Scientist: What surface of the target does this antibody Fv cover? The target is a Cro/C1-type helix-turn-helix domain from Eubacteriales.

Target sequence: MRYRLKEARLKRQLTQQEVATYIGISQRNYCDIERNKSNPSWTVAQRLENFFGVPASELLAEGEEEPV

Starting Fv: VH: QVQLVESGGGVVRPGRSLRLSCAASGFTFDVEAENWVRQAPGKGLEWVAYINYYDGEKYYRDSVKGRFTISRDDSKNTLYLQMNSLRTEDTAVYYCARVVESSGYGYGPPDPKIVWGLGTTVTVSS VL: DIVMTQSPLSLSVTPGEPASISCRSSQSHGSSNGSKLVDWYLQKPGHSPQLLIYLVSKRASGVPDRFSGSGSGTEYTLKISRVEAEDVGVYYCMQRGQNSWTFGQGTKLEIK

Predicted complex (target, then binder):
Amino acid sequence: MRYRLKEARLKRQLTQQEVATYIGISQRNYCDIERNKSNPSWTVAQRLENFFGVPASELLAEGEEEPV
Amino acid sequence: QVQLVESGGGVVRPGRSLRLSCAASGFTFDVEAENWVRQAPGKGLEWVAYINYYDGEKYYRDSVKGRFTISRDDSKNTLYLQMNSLRTEDTAVYYCARVVESSGYGYGPPDPKIVWGLGTTVTVSS
Amino acid sequence: DIVMTQSPLSLSVTPGEPASISCRSSQSHGSSNGSKLVDWYLQKPGHSPQLLIYLVSKRASGVPDRFSGSGSGTEYTLKISRVEAEDVGVYYCMQRGQNSWTFGQGTKLEIK
Repeated sequence: MRYRLKEARLKRQLTQQEVATYIGISQRNYCDIERNKSNPSWTVAQRLENFFGVPASELLAEGEEEPV
Repeated sequence: QVQLVESGGGVVRPGRSLRLSCAASGFTFDVEAENWVRQAPGKGLEWVAYINYYDGEKYYRDSVKGRFTISRDDSKNTLYLQMNSLRTEDTAVYYCARVVESSGYGYGPPDPKIVWGLGTTVTVSS
Repeated sequence: DIVMTQSPLSLSVTPGEPASISCRSSQSHGSSNGSKLVDWYLQKPGHSPQLLIYLVSKRASGVPDRFSGSGSGTEYTLKISRVEAEDVGVYYCMQRGQNSWTFGQGTKLEIK
């Protein structure tokens, strides 16, 4: 799970579908990226960074902070 | 399809309390965020409170902070707004609004949705 | 923090004529990505609000293509190319901010 990406999305009350629509990928592909089941292309990573205003390295970092 | 129904509105005197409930009926999707939005008679929409399901944080408009508390009972799939120290300017129709997401398999609404309830009326008068 | 200012606050339109509603955000110099998160809602008389436009310019499912949204920075516009009787109601812009929503004052659209 990419917790920083999920956090950034939810702070604006965005659905996965809305983010996917903005950055030009499928909702399924975005869901897999957020769950860390796939990696974004360089272009998609740049679009995420521009959309959220947060470095892609931070957004796409893998976390082990799961809810207890 | 998801339907939201608010309850708990009524007529009360200033300084009293009310608790609003928002219950979901029908099929429920992943809930990521829930809001209360109000509308005074003849006025526009005004955001009141928000609860983030990821981190459990709660946010309020300044005019209700310290008086209102948003909360959720996950076992009942119900959103609450506890309103204390009510003032005449709190008179409004109160809507709950839920950010609805599909499971990522396209099951759910065909586009992003904020599901709105029907509203419950709160009147604060002396 | 954010203020959304709509103009005009009231419109009276002949059926078949175009209409335009503008919305200005108080964050004119902000580097916030909130400028990409503007919605438009229609509240028909006696009903809850319904989504028309999200992400500035994306039409919600079932919304006729006579509705369009545009804008950037601090200025956003909803256009109706040909107003129909069913379009009567109050239109709101809304910005999805950090942990909050901010609505414009509303624009009442009436038919002449």

Colleague: It covers a mostly helical face and a short loop joining two of the helices. Every structure and binding effect here is a computed prediction, and none is measured. H: and L: mark the binder's heavy and light chains, target residues have no prefix, and numbering runs sequentially along each chain. Each round is compared with the baseline, the best design so far.

Scientist: What is the predicted binding consequence of H:P109T + L:N33Y?

Colleague: None, so the baseline stays. L:Asn33 hydrogen-bonds to Arg12 and the Phe51 backbone, whereas tyrosine rests against Arg12, Phe52 and Gly53, perhaps trading polar bonds for packing. Replacing H:Pro109 gives up a faint contact with Gln17.

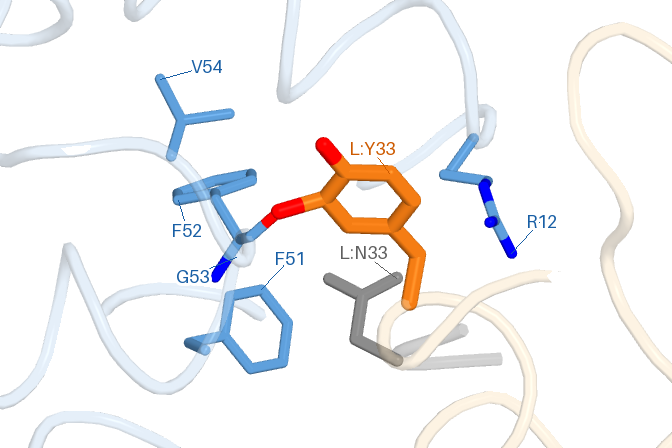
L:N33Y is shown near Arg12, Phe51 and Phe52, with the old side chain gray, the new one orange and target residues blue. Throughout, dashed lines are the polar contacts of just the one model drawn; only those that persist from model to model count as bonds in the text.

Scientist: What does H:N35P + H:Y54L do to binding?

Colleague: Predicted binding becomes far weaker, and the pair is dropped. H:Asn35 hydrogen-bonds to Gln13, and H:Tyr54 lies against Tyr3, Lys6 and Leu10. The variant cannot be placed reliably. Proline lacks asparagine's amide and may distort the backbone, but either edit could be responsible.

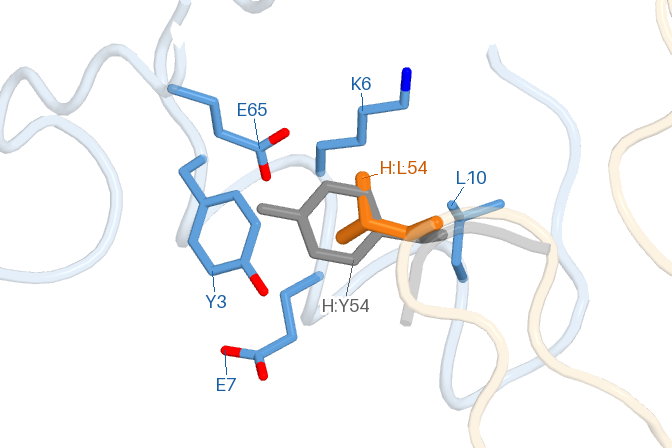
H:Y54L is shown with Tyr3, Lys6, Glu7 and Leu10.

Scientist: Is H:Y54H expected to keep, gain or lose binding?

Colleague: It is likely to gain, and it enters the baseline. The smaller, more polar ring still meets Lys6 and Leu10 but leaves Tyr3, which hardly explains a gain. Elsewhere, L:Ser35 acquires hydrogen bonds to Arg12, Tyr22 and Phe51, so the benefit may come from how the whole Fv settles.

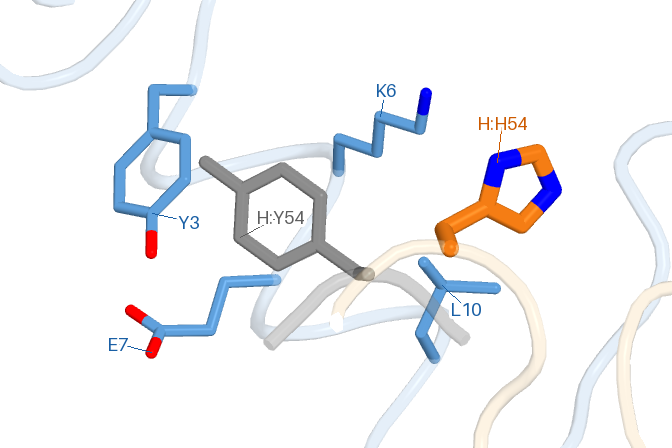
H:Y54H is shown with Tyr3, Lys6, Glu7 and Leu10.

Scientist: Does H:E101T + L:K58N leave binding intact?

Colleague: No, it severely impairs predicted binding and is set aside. H:Glu101, in CDR-H3, fits against Thr15 and Gln16 and hydrogen-bonds to Gln27 and the backbone of Gln16 and Gln17. Threonine only grazes Gln16, while asparagine at L:58 keeps little of lysine's contact with Thr21. A carboxylate suits the exposed backbone amides at the start of a helix, so its loss plausibly matters more.

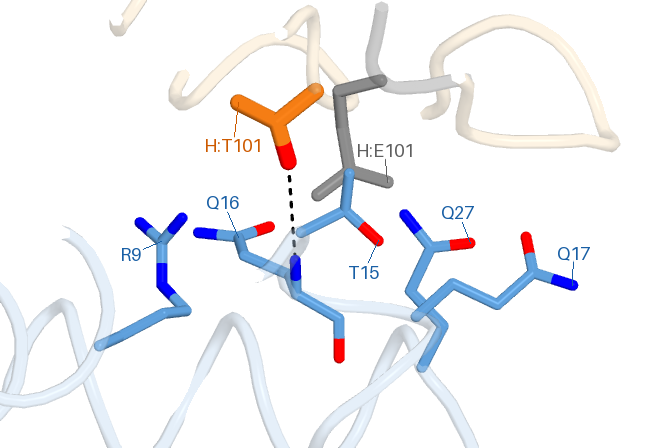
H:E101T is shown with Thr15, Gln16, Gln17 and Gln27.

Scientist: Is L:R96L bad news for binding?

Colleague: Yes, modelled binding suffers, so arginine stays. From CDR-L3, L:Arg96 forms a salt bridge with Glu18 and a hydrogen bond to the Gln13 backbone. Leucine keeps only the main-chain bond to Arg12. Glu18 also ends up near L:Asp39, suggesting that arginine offsets two neighboring negative charges.

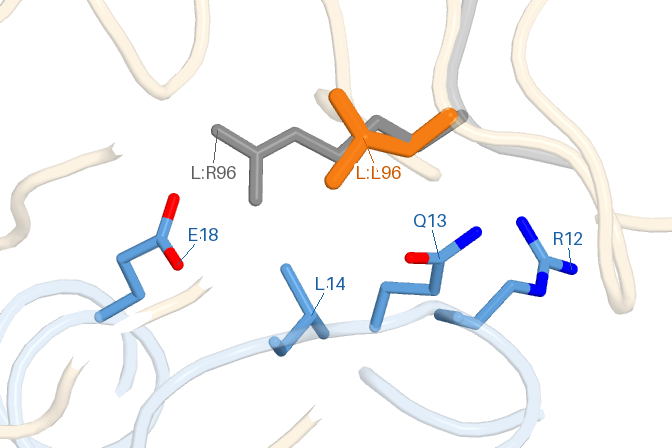
L:R96L is shown with Arg12, Gln13, Leu14 and Glu18.

Scientist: Say whether H:E101Y + L:N33S raises binding.

Colleague: It doesn't; it lowers predicted binding sharply and is discarded. No trustworthy bound arrangement emerges. In this baseline L:Asn33 only brushes Phe52 and Gly53, so the likelier cause is a bulky ring replacing the hydrogen-bonded carboxylate of H:Glu101.

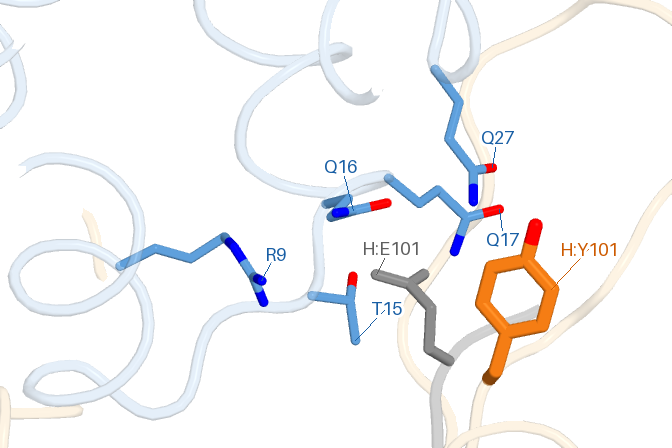
H:E101Y, laid onto the earlier design's pose, is shown with Thr15, Gln16, Gln17 and Gln27.

Scientist: Give me a verdict on the expected effect of H:E101K + H:S102M.

Colleague: Decline. Neither edit is kept. Lysine reverses the charge and merely skims Gln16, while methionine loses the hydrogen bond from H:Ser102 to Gln27 and finds no lasting partner. Their effects aren't separated, but this glutamine-rich patch seems to favor well-placed oxygen atoms.

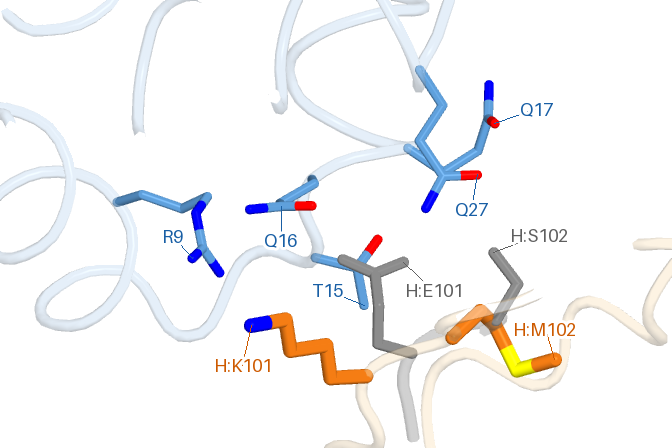
H:E101K + H:S102M is shown with Gln16, Gln17 and Gln27.

Scientist: What consequence does L:L55V have?

Colleague: Computed binding becomes weaker, so leucine remains. L:Leu55, in CDR-L2, spans Glu18, Thr21 and Tyr22 along a helix, but valine reaches only Glu18. Both are hydrophobic, so reach is probably what counts.

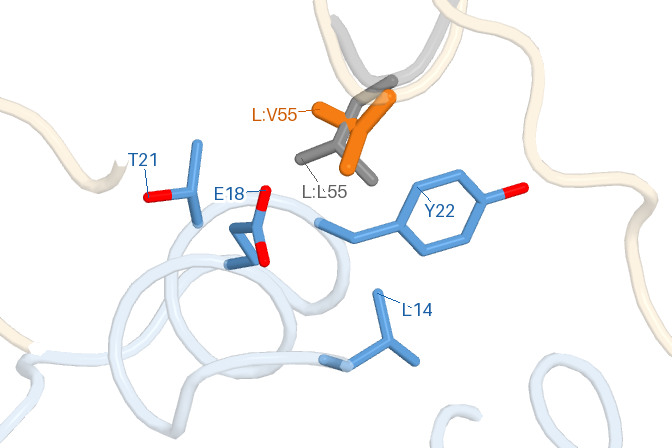
L:L55V is shown with Glu18, Thr21 and Tyr22.

Scientist: Should H:N35Y + L:S100A keep, gain or lose binding?

Colleague: It is expected to lose a great deal, and the baseline stands. The variant has no dependable placement on the target. L:Ser100 scarcely meets Gln13, whereas H:Asn35 hydrogen-bonds to it, so I suspect the large tyrosine breaks that bond and crowds the site.

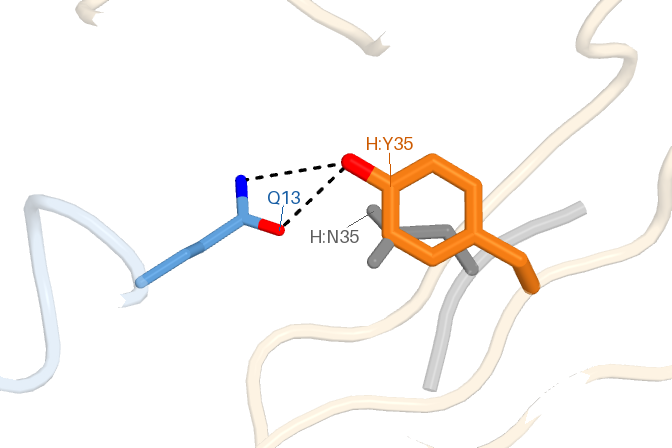
H:N35Y is shown with Gln13.

Scientist: Does L:S100N leave binding intact?

Colleague: Yes, predicted binding is essentially untouched, and serine stays. Either side chain makes only glancing contact with Gln13, so there seems little to gain or lose.

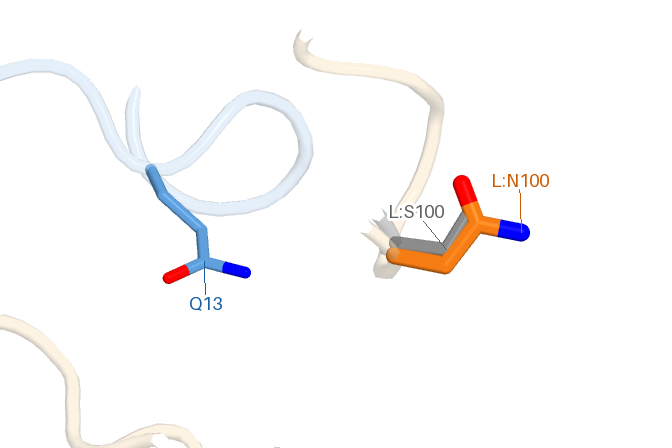
L:S100N is shown with Gln13.

Scientist: Frankly, is H:A33M bad news?

Colleague: No, good news: predicted binding rises, and the edit joins the baseline. H:Ala33, in CDR-H1, contacts only Gln13, while methionine also reaches Leu10 and Leu14. Its long, flexible side chain probably covers hydrophobic surface that alanine leaves open. A salt bridge also appears between H:Glu32 and Lys6.

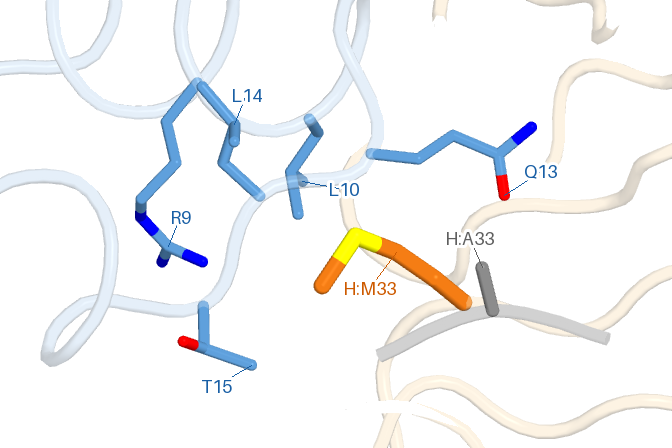
H:A33M is shown with Leu10, Gln13 and Leu14.

Scientist: Tell me whether H:D55V + L:R96Y raises binding.

Colleague: It doesn't; modelled binding falls, and both are dropped. Valine replaces the like-charge encounter between H:Asp55 and Glu7 with packing, which looks helpful. Tyrosine lies against Leu14 and hydrogen-bonds to Glu18, but gives up arginine's salt bridge and its bonds to Arg12 and Gln13. That loss may outweigh any relief.

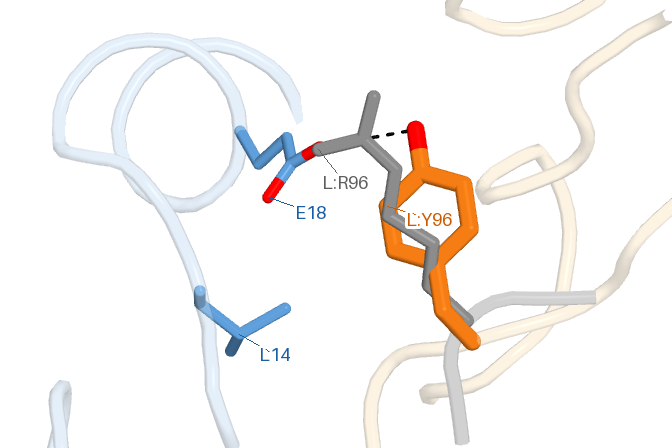
L:R96Y is shown with Leu14 and Glu18, with the old binder laid onto the new pose.

Scientist: Briefly, what is the consequence of L:N99E + L:S100H?

Colleague: A steep predicted decline, so neither carries forward. Glutamate keeps the backbone bond that L:Asn99 makes with Lys11 and adds one to Gln13, but no longer nestles against Lys11. Histidine makes no stable contact. The salt bridge from H:Glu32 to Arg9 and packing by H:Lys113 also go, though these changes don't fully explain so large a drop.

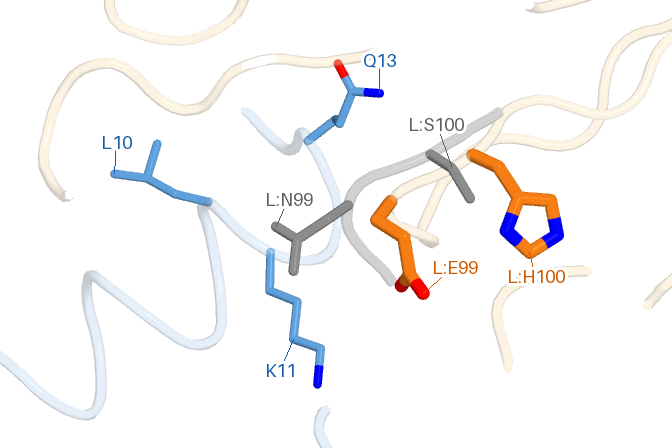
L:N99E + L:S100H is shown with Leu10, Lys11 and Gln13.

Scientist: How does L:G97S affect binding?

Colleague: It is predicted to become weaker, so glycine stays. Both residues barely reach Lys11 and Arg12, leaving no local explanation. Glycine may permit a CDR-L3 shape that serine strains; elsewhere, H:Lys113 loses its hold on Gln17 and Glu18.

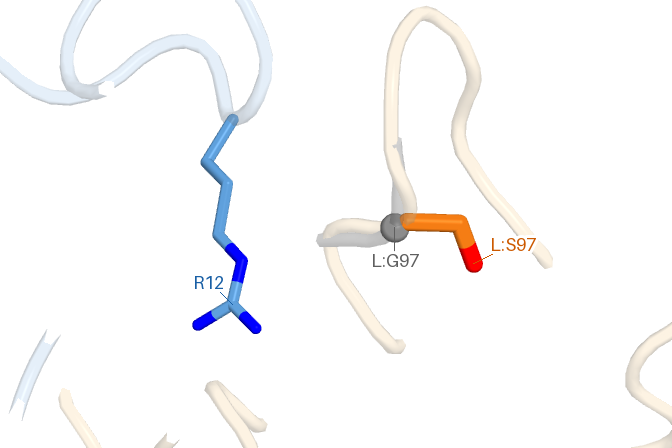
L:G97S is shown with Arg12.

Scientist: Would you expect H:V31D + L:Q98D to keep, gain or lose binding?

Colleague: I'd expect a gain, and both enter the baseline. H:Val31 has no persistent contact, and L:Gln98 only grazes Lys11 and Arg12. Now H:Asp31 forms a salt bridge with Lys6, and L:Asp98 forms one with Lys11, although H:Glu32 loses its bridge to Arg9. Acids appear to suit this basic helix, but neither edit can take the credit alone.

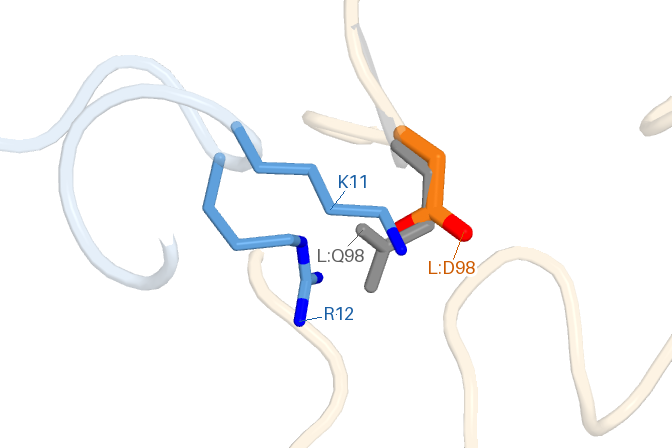
L:Q98D is shown with Lys11 and Arg12.

Scientist: Is binding intact after H:Y50S?

Colleague: No, computed binding is badly impaired, so tyrosine is retained. H:Tyr50, in CDR-H2, presses against Gln13 and hydrogen-bonds to the Leu10 backbone. Serine also has a hydroxyl but seems too short for either job. H:Met33 loses both leucine contacts too, suggesting the ring supports neighboring packing.

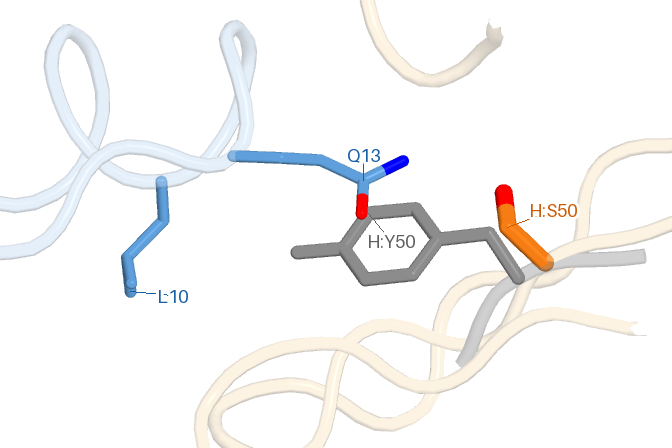
H:Y50S is shown with Leu10 and Gln13.

Scientist: Is H:H54Y + H:S102D bad news for binding?

Colleague: No, the prediction is neutral, and the baseline holds. Histidine at H:54 by now contacts Tyr3, Lys6 and Leu10, just as tyrosine does. Aspartate keeps the backbone bond to Gln27 but exchanges serine's hydrogen bond to Gln17 for packing. Histidine's earlier advantage may depend on context, or the two edits may cancel.

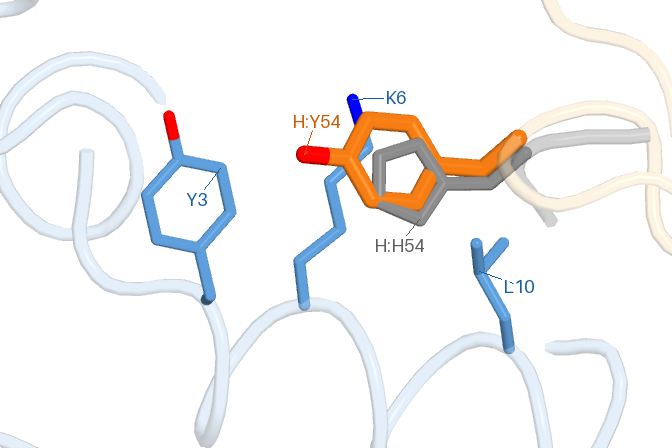
H:H54Y is shown with Tyr3, Lys6 and Leu10.

Scientist: Say whether L:S100A alone raises binding.

Colleague: It doesn't; predicted binding is flat, and the edit isn't adopted. Alanine, like serine, just brushes Gln13. That points to H:N35Y as the damaging member of the earlier pair, although the baseline has since changed.

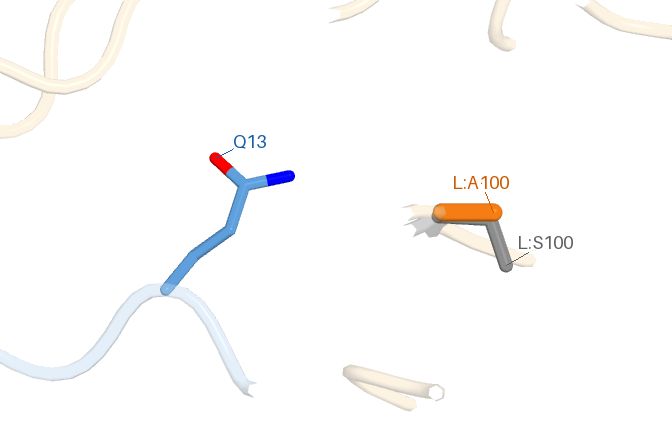
L:S100A is shown with Gln13.

Scientist: Which design comes out best overall?

Colleague: The one carrying H:V31D + H:A33M + H:Y54H + L:Q98D. It is predicted to bind far better than the start, and its interface is modelled with confidence.

Its sequence: VH: QVQLVESGGGVVRPGRSLRLSCAASGFTFDDEMENWVRQAPGKGLEWVAYINYHDGEKYYRDSVKGRFTISRDDSKNTLYLQMNSLRTEDTAVYYCARVVESSGYGYGPPDPKIVWGLGTTVTVSS VL: DIVMTQSPLSLSVTPGEPASISCRSSQSHGSSNGSKLVDWYLQKPGHSPQLLIYLVSKRASGVPDRFSGSGSGTEYTLKISRVEAEDVGVYYCMQRGDNSWTFGQGTKLEIK

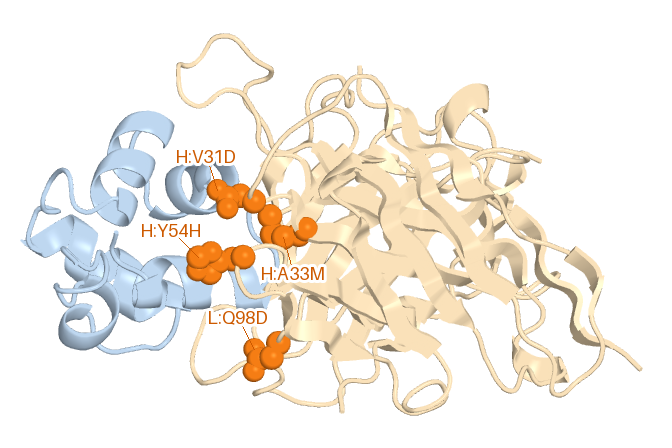
The whole final complex is shown with the target pale blue, the binder pale orange and side chains that differ from the start as orange spheres.

Scientist: So what does this target want from a binder?

Colleague: The predictions favor a close fit around Gln13 and the nearby leucines: a small amide at H:35, a tyrosine at H:50 and a long hydrophobic side chain at H:33. Around that center they favor glutamate at H:101 for the backbone of Gln16 and Gln17, arginine at L:96 for Glu18, and leucine at L:55 to reach Thr21 and Tyr22. Aspartates at H:31 and L:98, taken together, suit Lys6 and Lys11, and a ring fits at H:54, where histidine helps in at least one setting.

They disfavor shortening H:Tyr50 or L:Leu55, removing the charge at L:96 and putting serine in place of L:Gly97. Replacing H:Asn35, H:Glu101 or L:Asn99 also looks risky, though that evidence comes only from paired edits. L:100 accepts alanine or asparagine, with no predicted gain.